Interviewer: The target is bacterioferritin from Gammaproteobacteria, with this sequence: MKGDATVIKHLQEALKLELTAINQYFLHARIYEDMGFFELGKHEYNESIEEMQHADRFIQRILFLDALPNLQDLGRLRIGENPKEMLECDLAAEYEGHAHYKAAVKVCEEAGDYGTRDLFVEILSDEEEHIDYIETQLGLMESMGEHNYLQSQTGADINQIPETGNPEK

The starting design is an 80-residue minibinder: GSSLLDELYDWNADFLENIFPSLSDEEAEEILEDQRAEIEEIIENGDFDDDDDDISSAEIEAAMRAMRSFWSRLGEKLRR

Co-folded model of the target and the binder:
């Protein structure tokens, strides 16, 4: 189906944001695990998976609209040197995505592309959940102190493989 | 060797096999074979210290190059 050119432009920018997030969150997940903060690492890994799922949905929508997805335009990854900086880098990426997806919903409504509009609304909601998580972690660091917060993120048994999911569930 | 680069390979394989259904098995295998060869070359030519538990800046930069390569190859397959 031939898509609206402005809608496709916003889908391509969204794809670039998601590809950037996938790789940034993967690197942060491995860095958290290397530091021994396995709870942060598990959550970050799961976030990277969700961004992969978002990227797949954008790719499929672009293809459905008779366009070629641009996968060579990977954005700049923001890799922090410590857990607080990594959370702050992720939050900046989430705010950038949130602003773009919010604008894209309006573009889709103006073009009458309600299928793409609904896709952006769903992903916008997921971005807001990520923002809430990150802001909560930064708030806990402030209220508990960084050492106490990070101690809570080491997990219960360092010898176990962190595949059992989020222990907070 | 580099555990980061090995894990990156597994990560990209999981994407193609479990999340991204748009490629044939043959196309996905070709991308993964090319990426494995590239990662092996990076590890052989890089000065990565396997005895160090810390991920180095050099490893992160190598992973970023391999990530760009993977997505570029995927984009080429979608164009044919």
């Amino acid at each position: 189906m031939k898509g609206d050119a402005t809608v496709i432009k916003h889908l391509q920018e969204a794809l670039k944001l998601e590809l950037t997030a996938i790789n940034q969150y993967f690197l942060h997940a491995r860095i958290y695990e290397d530091m021994g903060f396995f709870e942060l690492g598990k959550h970050e890994y799961n976030e990277s998976i969700e961004e992969m799922q978002h990227a797949d949905r954008f790719i499929q929508r672009i293809l459905f609209l008779d366009a070629l997805p641009n996968l060579q335009d990977l954005g700049r990854l923001r890799i922090g040197e410590n857990p607080k900086e990594m959370l702050e880098c992720d939050l900046a990426a989430e705010y950038e995505g949130h602003a773009h997806y919010k604008a894209a919903v309006k573009v889709c409504e103006e073009a009458g592309d309600y299928g793409t509009r609904d896709l952006f609304v769903e992903i916008l909601s997921d971005e807001e959940e990520h923002i809430d998580y990150i802001e909560t972690q930064l708030g806990l660091m402030e209220s508990m102190g960084e050492h106490n917060y990070l101690q809570s993120q080491t997990g219960a048994d360092i010898n176990q493989i962190p595949e059992t999911g989020n222990p907070e569930k | 060797g580099s555990s980061l680069l090995d894990e990156l390979y597994d990560w990209n394989a999981d994407f193609l096999e479990n999340i991204f259904p748009s490629l044939s098995d043959e196309e996905a295998e070709e991308i993964l074979e090319d990426q494995r060869a590239e990662i092996e070359e990076i590890i052989e030519n890089g000065d990565f210290d396997d005895d160090d538990d810390d991920i180095s800046s050099a490893e992160i930069e190598a992973a970023m190059r391999a990530m760009r390569s993977f997505w570029s190859r995927l984009g080429e397959k979608l164009r044919r």

Where do they meet?

Designer: On a largely hydrophobic face of the target's helices, including Leu19, Ile22, Phe26, Leu27 and Met52, and a loop stretch from Leu71 to Ile79. The target's Arg30 and Asp34 add charge. The binder mainly uses its first and third helices. All structures and binding outcomes here are computed, not measured.

Interviewer: What happens with leucine in place of the binder's Met67 and isoleucine in place of Leu78?

Designer: The pair is computed to be strongly unfavorable. Met67, in the third helix, rests against the target's Asn23, Phe26 and Leu27, while Leu78 only grazes the target. The variant has no reliable pose. Branched leucine may fit less well than flexible methionine, but either mutation could be responsible.

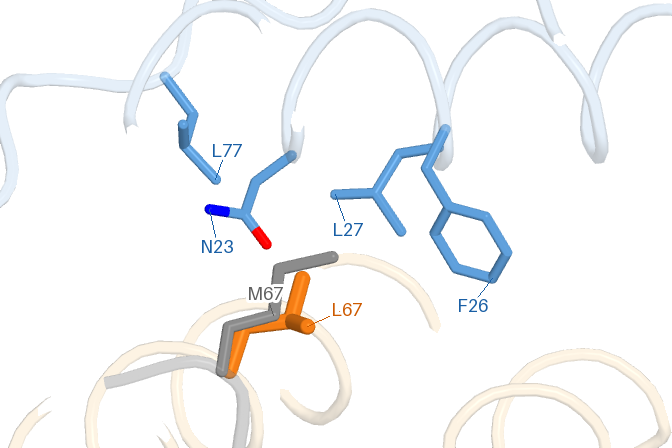
Leucine (orange) in place of the binder's Met67 (gray), with the target's Asn23, Phe26, Leu27 and Leu77 in blue. Throughout, dashed lines are the polar contacts of just the one model drawn; the discussion ignores those that don't recur across predictions.

Interviewer: And histidine in place of Phe20, with aspartate in place of Glu76?

Designer: That is computed to be unfavorable. The binder's loop residue Phe20 lies against the target's Asp56 and Ile59. Histidine makes a backbone hydrogen bond to Asp56 and meets the target's Gln60, but leaves Ile59. Asp76 bonds to the target's Gln72, while the binder's Ser22 loses its bond to Gln60. The new polar contacts may not repay the lost hydrophobic packing.

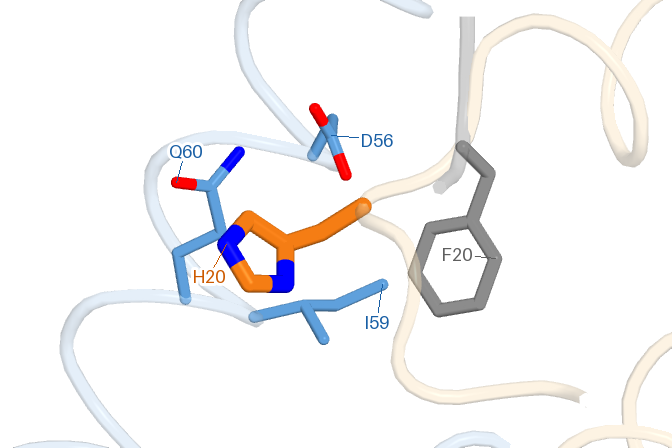
Histidine in place of Phe20, near the target's Asp56, Ile59 and Gln60.

Interviewer: What about serine in place of Asp54 and asparagine in place of Met67?

Designer: This variant is computed to be highly unfavorable, with no dependable pose. Serine removes a negative charge from a binder loop near the target's Asp34, which ought to ease repulsion. I therefore suspect the short, polar asparagine facing the target's Phe26 and Leu27, though it isn't isolated.

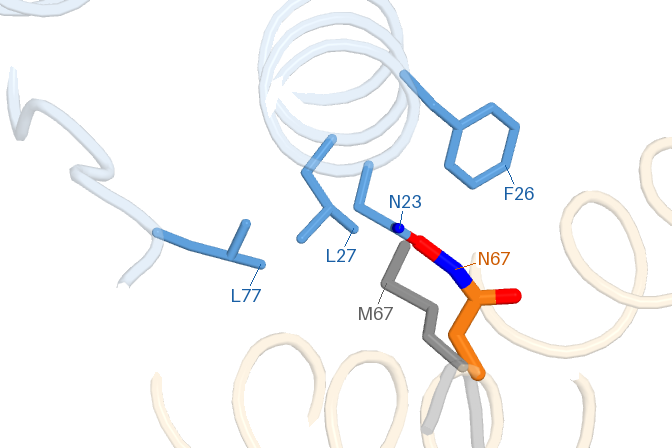
Asparagine in place of Met67, beside the target's Asn23, Phe26 and Leu27.

Interviewer: How does aspartate in place of Phe15 fare alone?

Designer: It is computed to be very unfavorable. Phe15, in the binder's first helix, packs against the target's Met52, and the variant cannot be placed with confidence. Burying a carboxylate where that ring sat is probably costly.

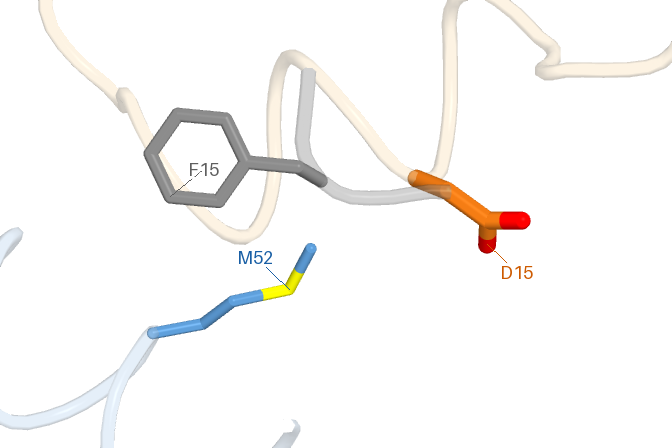
Aspartate in place of Phe15, overlaid on the earlier pose beside the target's Met52.

Interviewer: Take serine in place of Glu7 and phenylalanine in place of Ile19.

Designer: Together they are computed to be strongly unfavorable. In the binder's first helix, Ser7 trades a salt bridge with the target's Arg30 for a hydrogen bond. Phe19 keeps the target's Met52 and Gln53 but exchanges Ile49 for Asp56, which the binder's Phe20 loses. The binder's Met64 also leaves the target's Leu27. The larger ring may be displacing its neighbors.

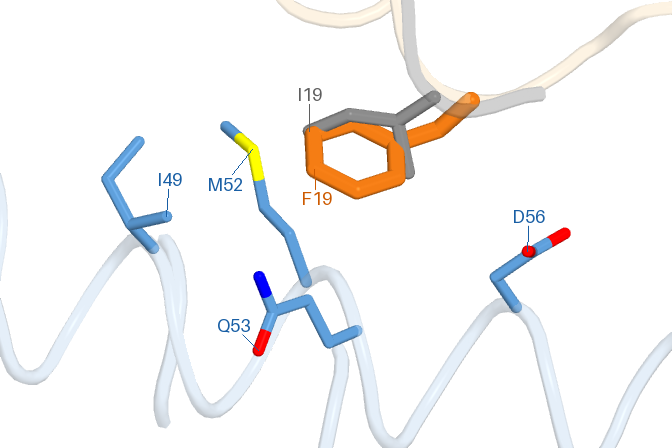
Phenylalanine in place of Ile19, with the target's Ile49, Met52, Gln53 and Asp56.

Interviewer: And tyrosine in place of Ile55, with histidine in place of Gly75?

Designer: The combination is computed to be unfavorable. The binder's loop residue Ile55 touches the target's Arg30 and Asp34, with a backbone hydrogen bond to the latter. Tyrosine keeps only the packing on Asp34. His75, in the third helix, reaches the target's Leu68, Leu71 and Gln72 and bonds to the backbone of Pro69. These gains apparently don't offset the losses, which include the binder's Phe20 leaving the target's Asp56.

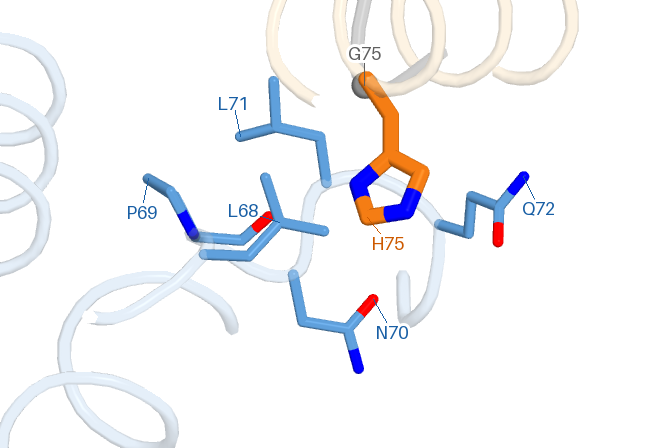
Histidine in place of Gly75, near the target's Leu68, Pro69, Leu71 and Gln72.

Interviewer: What of glutamate in place of Asp54 and isoleucine in place of Arg68?

Designer: They are computed to be heavily unfavorable, and the pose becomes uncertain. Glutamate retains the negative charge that sat near the target's Asp34. Isoleucine lacks the reach and charge of Arg68, which extends from the binder's third helix onto the target's Leu74. Their effects can't be separated.

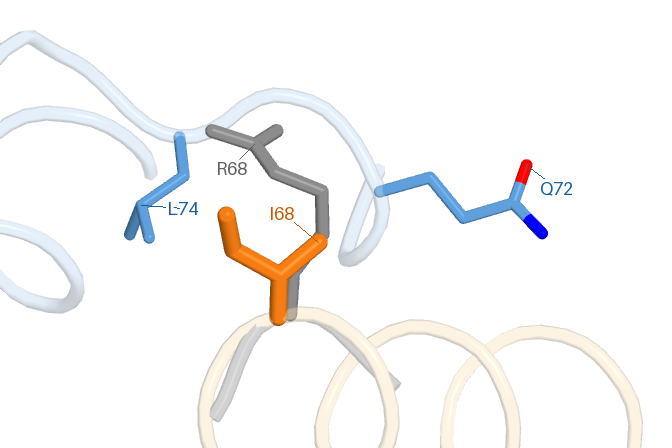
Isoleucine in place of Arg68, by the target's Gln72 and Leu74.

Interviewer: What does serine in place of Glu7 do by itself?

Designer: It is computed to be about neutral, so the starting design remains the running best. Serine only brushes the target's Phe26 and Arg30, and the binder's Trp71 gains a hydrogen bond to the target's Asn23. The salt bridge seems dispensable, which points to Phe19 as the trouble in the earlier pair.

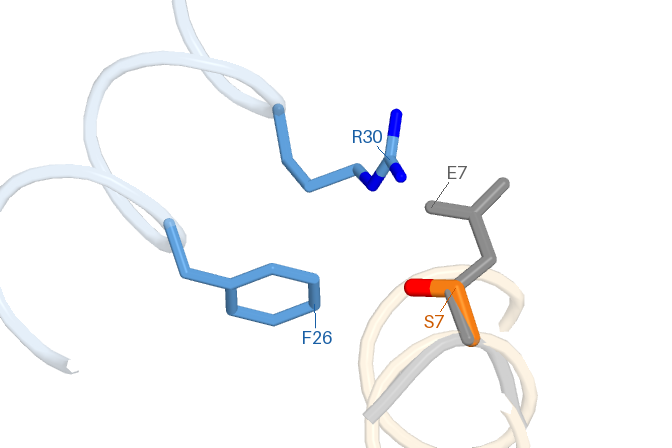
Serine in place of Glu7, facing the target's Phe26 and Arg30.

Interviewer: And isoleucine in place of Trp71?

Designer: This mutation is computed to be favorable and enters the running best. From the binder's third helix, tryptophan touches the target's Leu19, Ile22 and Leu71. Isoleucine keeps Leu19 and meets the target's Asp73 and Leu74. The binder's Phe15 now reaches the target's Leu19 and Ile22, and its Ile60 reaches the target's Ile31, although contacts with the target's Gln53, Asp56 and Gln60 go. The smaller side chain plausibly lets both helices settle onto the hydrophobic face.

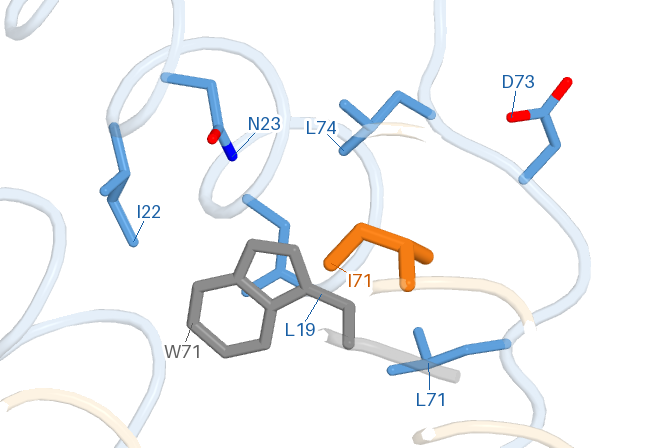
Isoleucine in place of Trp71, among the target's Leu19, Ile22, Leu71, Asp73 and Leu74.

Interviewer: From there, what about alanine in place of Glu7 and aspartate in place of Ser72?

Designer: That variant is computed to be strongly unfavorable. Alanine still touches the target's Arg30, without the salt bridge, and Asp72 only skims the target's Gln72. However, the binder's Arg68 loses the running best's salt bridge to the target's Asp73 and hydrogen bond to the Gly75 backbone. Ile71 in the binder also leaves the target's Leu19. The added negative charge may disturb this loop contact.

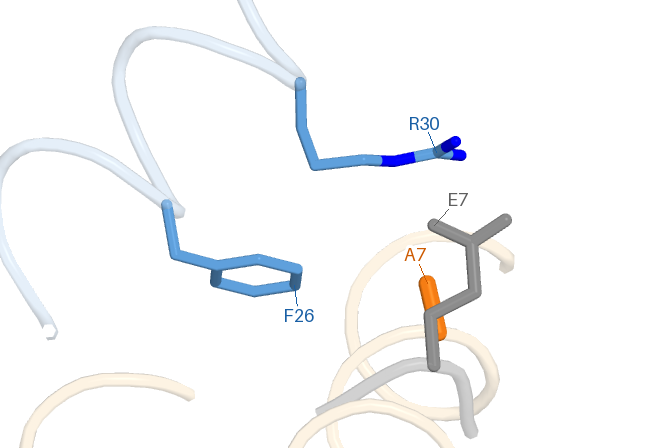
Alanine in place of Glu7, next to the target's Phe26 and Arg30.

Interviewer: And asparagine in place of Phe15, with methionine in place of Ile55?

Designer: These are computed to be very unfavorable, and no trustworthy pose emerges. The binder's Phe15 by now covers the target's Leu19, Ile22 and Met52. As with aspartate, a small polar residue probably can't substitute, although replacing Ile55 beside the target's Arg30 and Asp34 may contribute.

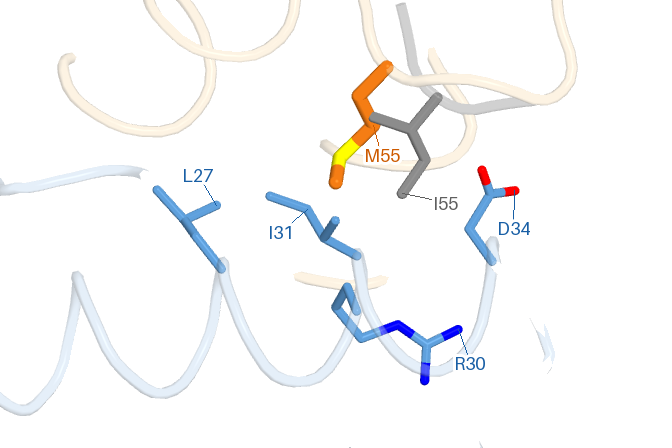
Methionine in place of Ile55, near the target's Arg30, Ile31 and Asp34.

Interviewer: Consider serine in place of Glu7 with isoleucine in place of Asp14.

Designer: The pair is computed to be favorable, and both join the running best. Serine again gives up the salt bridge to the target's Arg30. In the first helix, Asp14 has no steady partner, whereas isoleucine packs against the target's Met52. The binder's Ile55 also gains the target's Ile31. Since serine alone was neutral in the starting design, the hydrophobic Ile14 is the likelier cause.

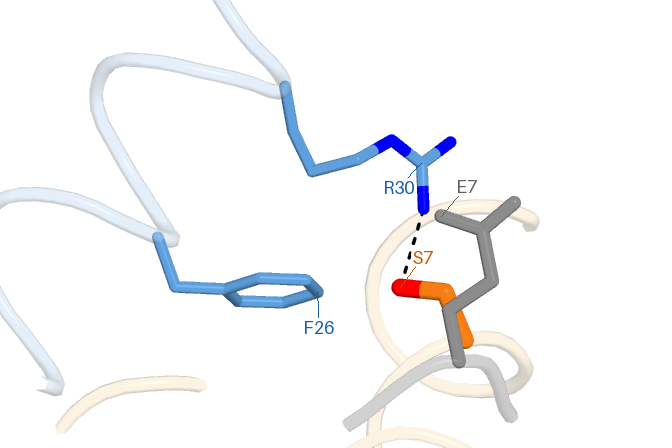
Serine in place of Glu7, shown with the target's Phe26 and Arg30.

Interviewer: What about tryptophan in place of both Leu4 and Ile71?

Designer: That is computed to be severely unfavorable, with no credible pose. The binder's Leu4 lies against the target's Leu27 and Arg30, and its Ile71 against the target's Leu71 and Leu74. Restoring Trp71 undoes an earlier gain, but the starting design docked with it, so crowding at position 4 may matter too.

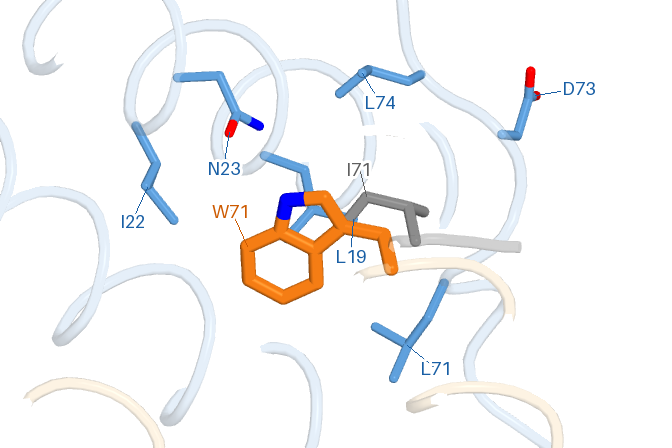
Tryptophan in place of Ile71, amid the target's Leu19, Ile22, Leu71 and Leu74.

Interviewer: And alanine in place of Ser7, with phenylalanine in place of Trp11?

Designer: The change is computed to be roughly neutral and isn't kept. Alanine rests on the target's Arg30. Phenylalanine, in the first helix, preserves tryptophan's contacts with the target's Ile22, Phe26, Tyr45, Ser48 and Met52, so a smaller aromatic ring seems sufficient.

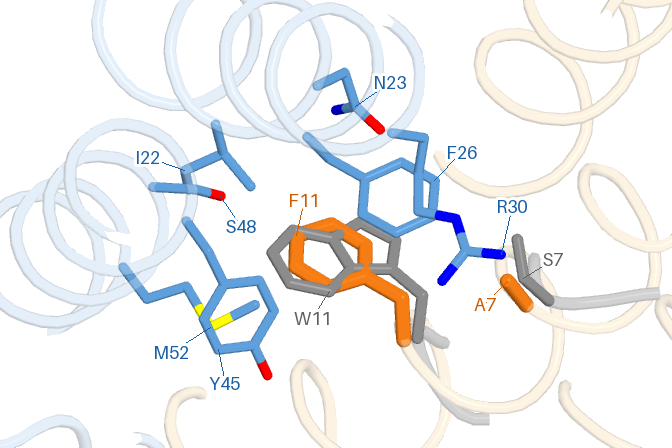
Phenylalanine in place of Trp11 and alanine in place of Ser7, with the target's Ile22, Phe26, Arg30, Tyr45 and Met52.

Interviewer: How about methionine in place of Phe20 and valine in place of Ala63?

Designer: They are computed to be unfavorable. The binder's Phe20 now sits against the target's Ile59 and Leu71, while methionine merely grazes Asp56. Val63 gains the target's Leu27, but the binder's Met67 loses it. Both the missing ring and competition for Leu27 could count.

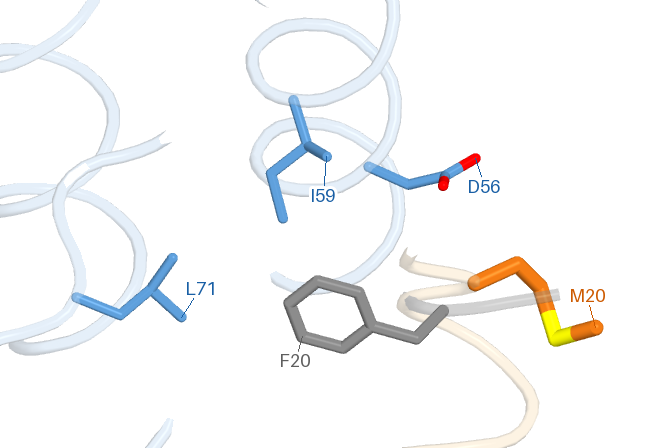
Methionine in place of Phe20, near the target's Asp56, Ile59 and Leu71.

Interviewer: And valine in place of Ile55, with tyrosine in place of Met64?

Designer: This pair is computed to be strongly unfavorable. Valine loses the target's Arg30 and the backbone bond to Asp34. In the third helix, Tyr64 keeps the target's Leu77, adds Leu74 and bonds to the Gly75 backbone. Meanwhile the binder's Arg68 loses its bonds to the backbone of those last two residues, and its Ile71 leaves Leu74. Tyrosine may be taking over space its neighbors use better.

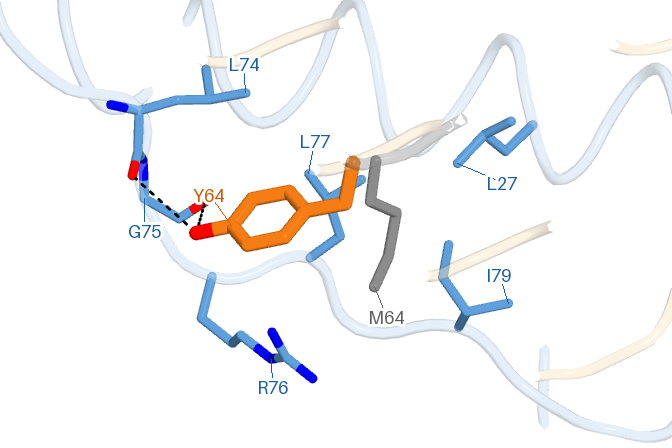
Tyrosine in place of Met64, along the target's Leu74, Gly75 and Leu77.

Interviewer: What does lysine in place of Met67 do?

Designer: Alone, it is computed to be highly unfavorable, leaving no convincing pose. Lysine is similarly long and flexible, but would bring a charge against the target's Phe26 and Leu27. Taken with the leucine and asparagine variants, this suggests a need for an unbranched, nonpolar chain.

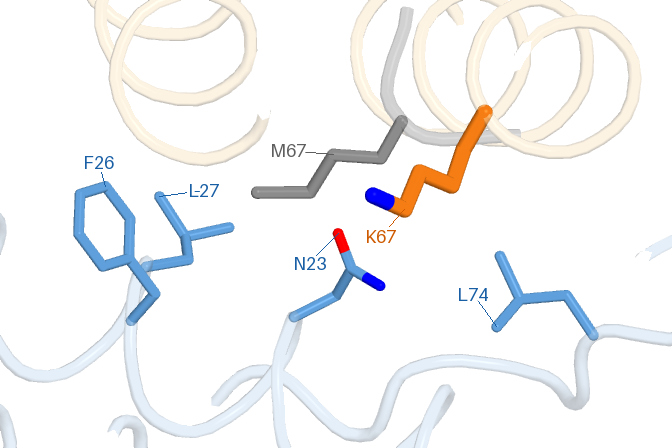
Lysine in place of Met67, facing the target's Asn23, Phe26 and Leu27.

Interviewer: And phenylalanine in place of Trp11, with valine in place of Ile19?

Designer: The variant is computed to be favorable and becomes the running best. Phe11 keeps the target's Ile22, Phe26, Tyr45 and Met52 but drops Ser48. Val19 keeps Met52 and adds the target's Ala55. Phe11 was neutral alongside Ala7, so valine may be fitting more closely, though neither mutation is isolated.

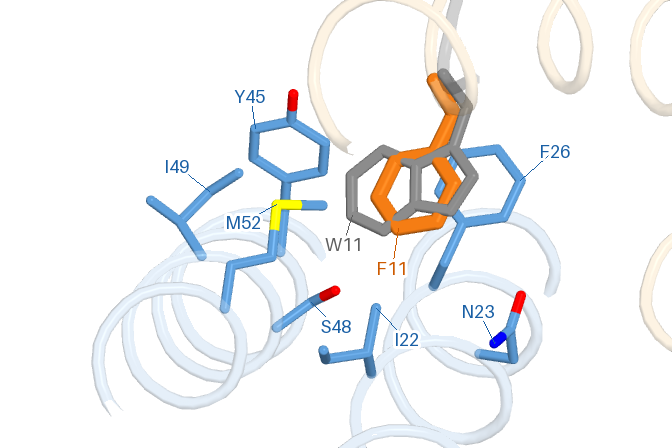
Phenylalanine in place of Trp11, against the target's Ile22, Phe26, Tyr45 and Met52.

Interviewer: Which design comes out best overall?

Designer: That one, carrying Ser7, Phe11, Ile14, Val19 and Ile71. It is computed to be far more favorable than the start, with a confidently predicted interface: GSSLLDSLYDFNAIFLENVFPSLSDEEAEEILEDQRAEIEEIIENGDFDDDDDDISSAEIEAAMRAMRSFISRLGEKLRR

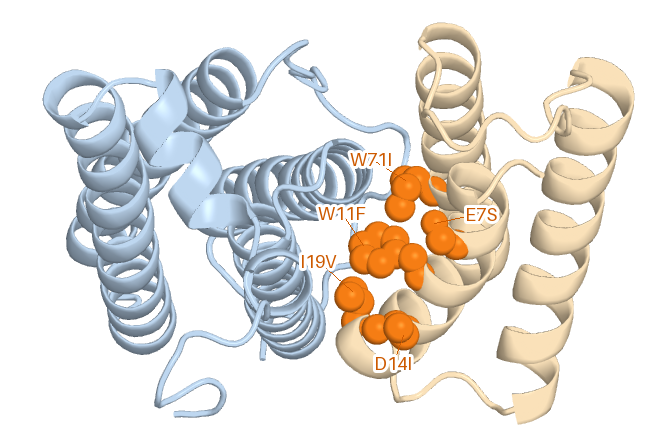
The whole final complex, with the target pale blue, the binder pale orange and side chains that differ from the start as orange spheres.

Interviewer: So what does this target want from a binder?

Designer: The predictions favor closely fitted hydrophobic side chains. On the binder's first helix, that means aromatic rings at 11 and 15, isoleucine at 14 and compact valine at 19, all around the target's Met52. Position 7 can do without a salt bridge. In the binder's loops, they favor keeping Phe20 by the target's Ile59 and Leu71, and Ile55 by its Arg30, Ile31 and Asp34.

On the third helix, they favor Met67 against the target's Phe26 and Leu27, isoleucine at 71, and Arg68 free to reach the target's Asp73 and nearby backbone. They disfavor polar or charged residues at binder positions 15 and 67, and tryptophan at 71. Less certainly, since those mutations come in pairs, they argue against extra bulk at 4, 19 and 64 and negative charge at 72.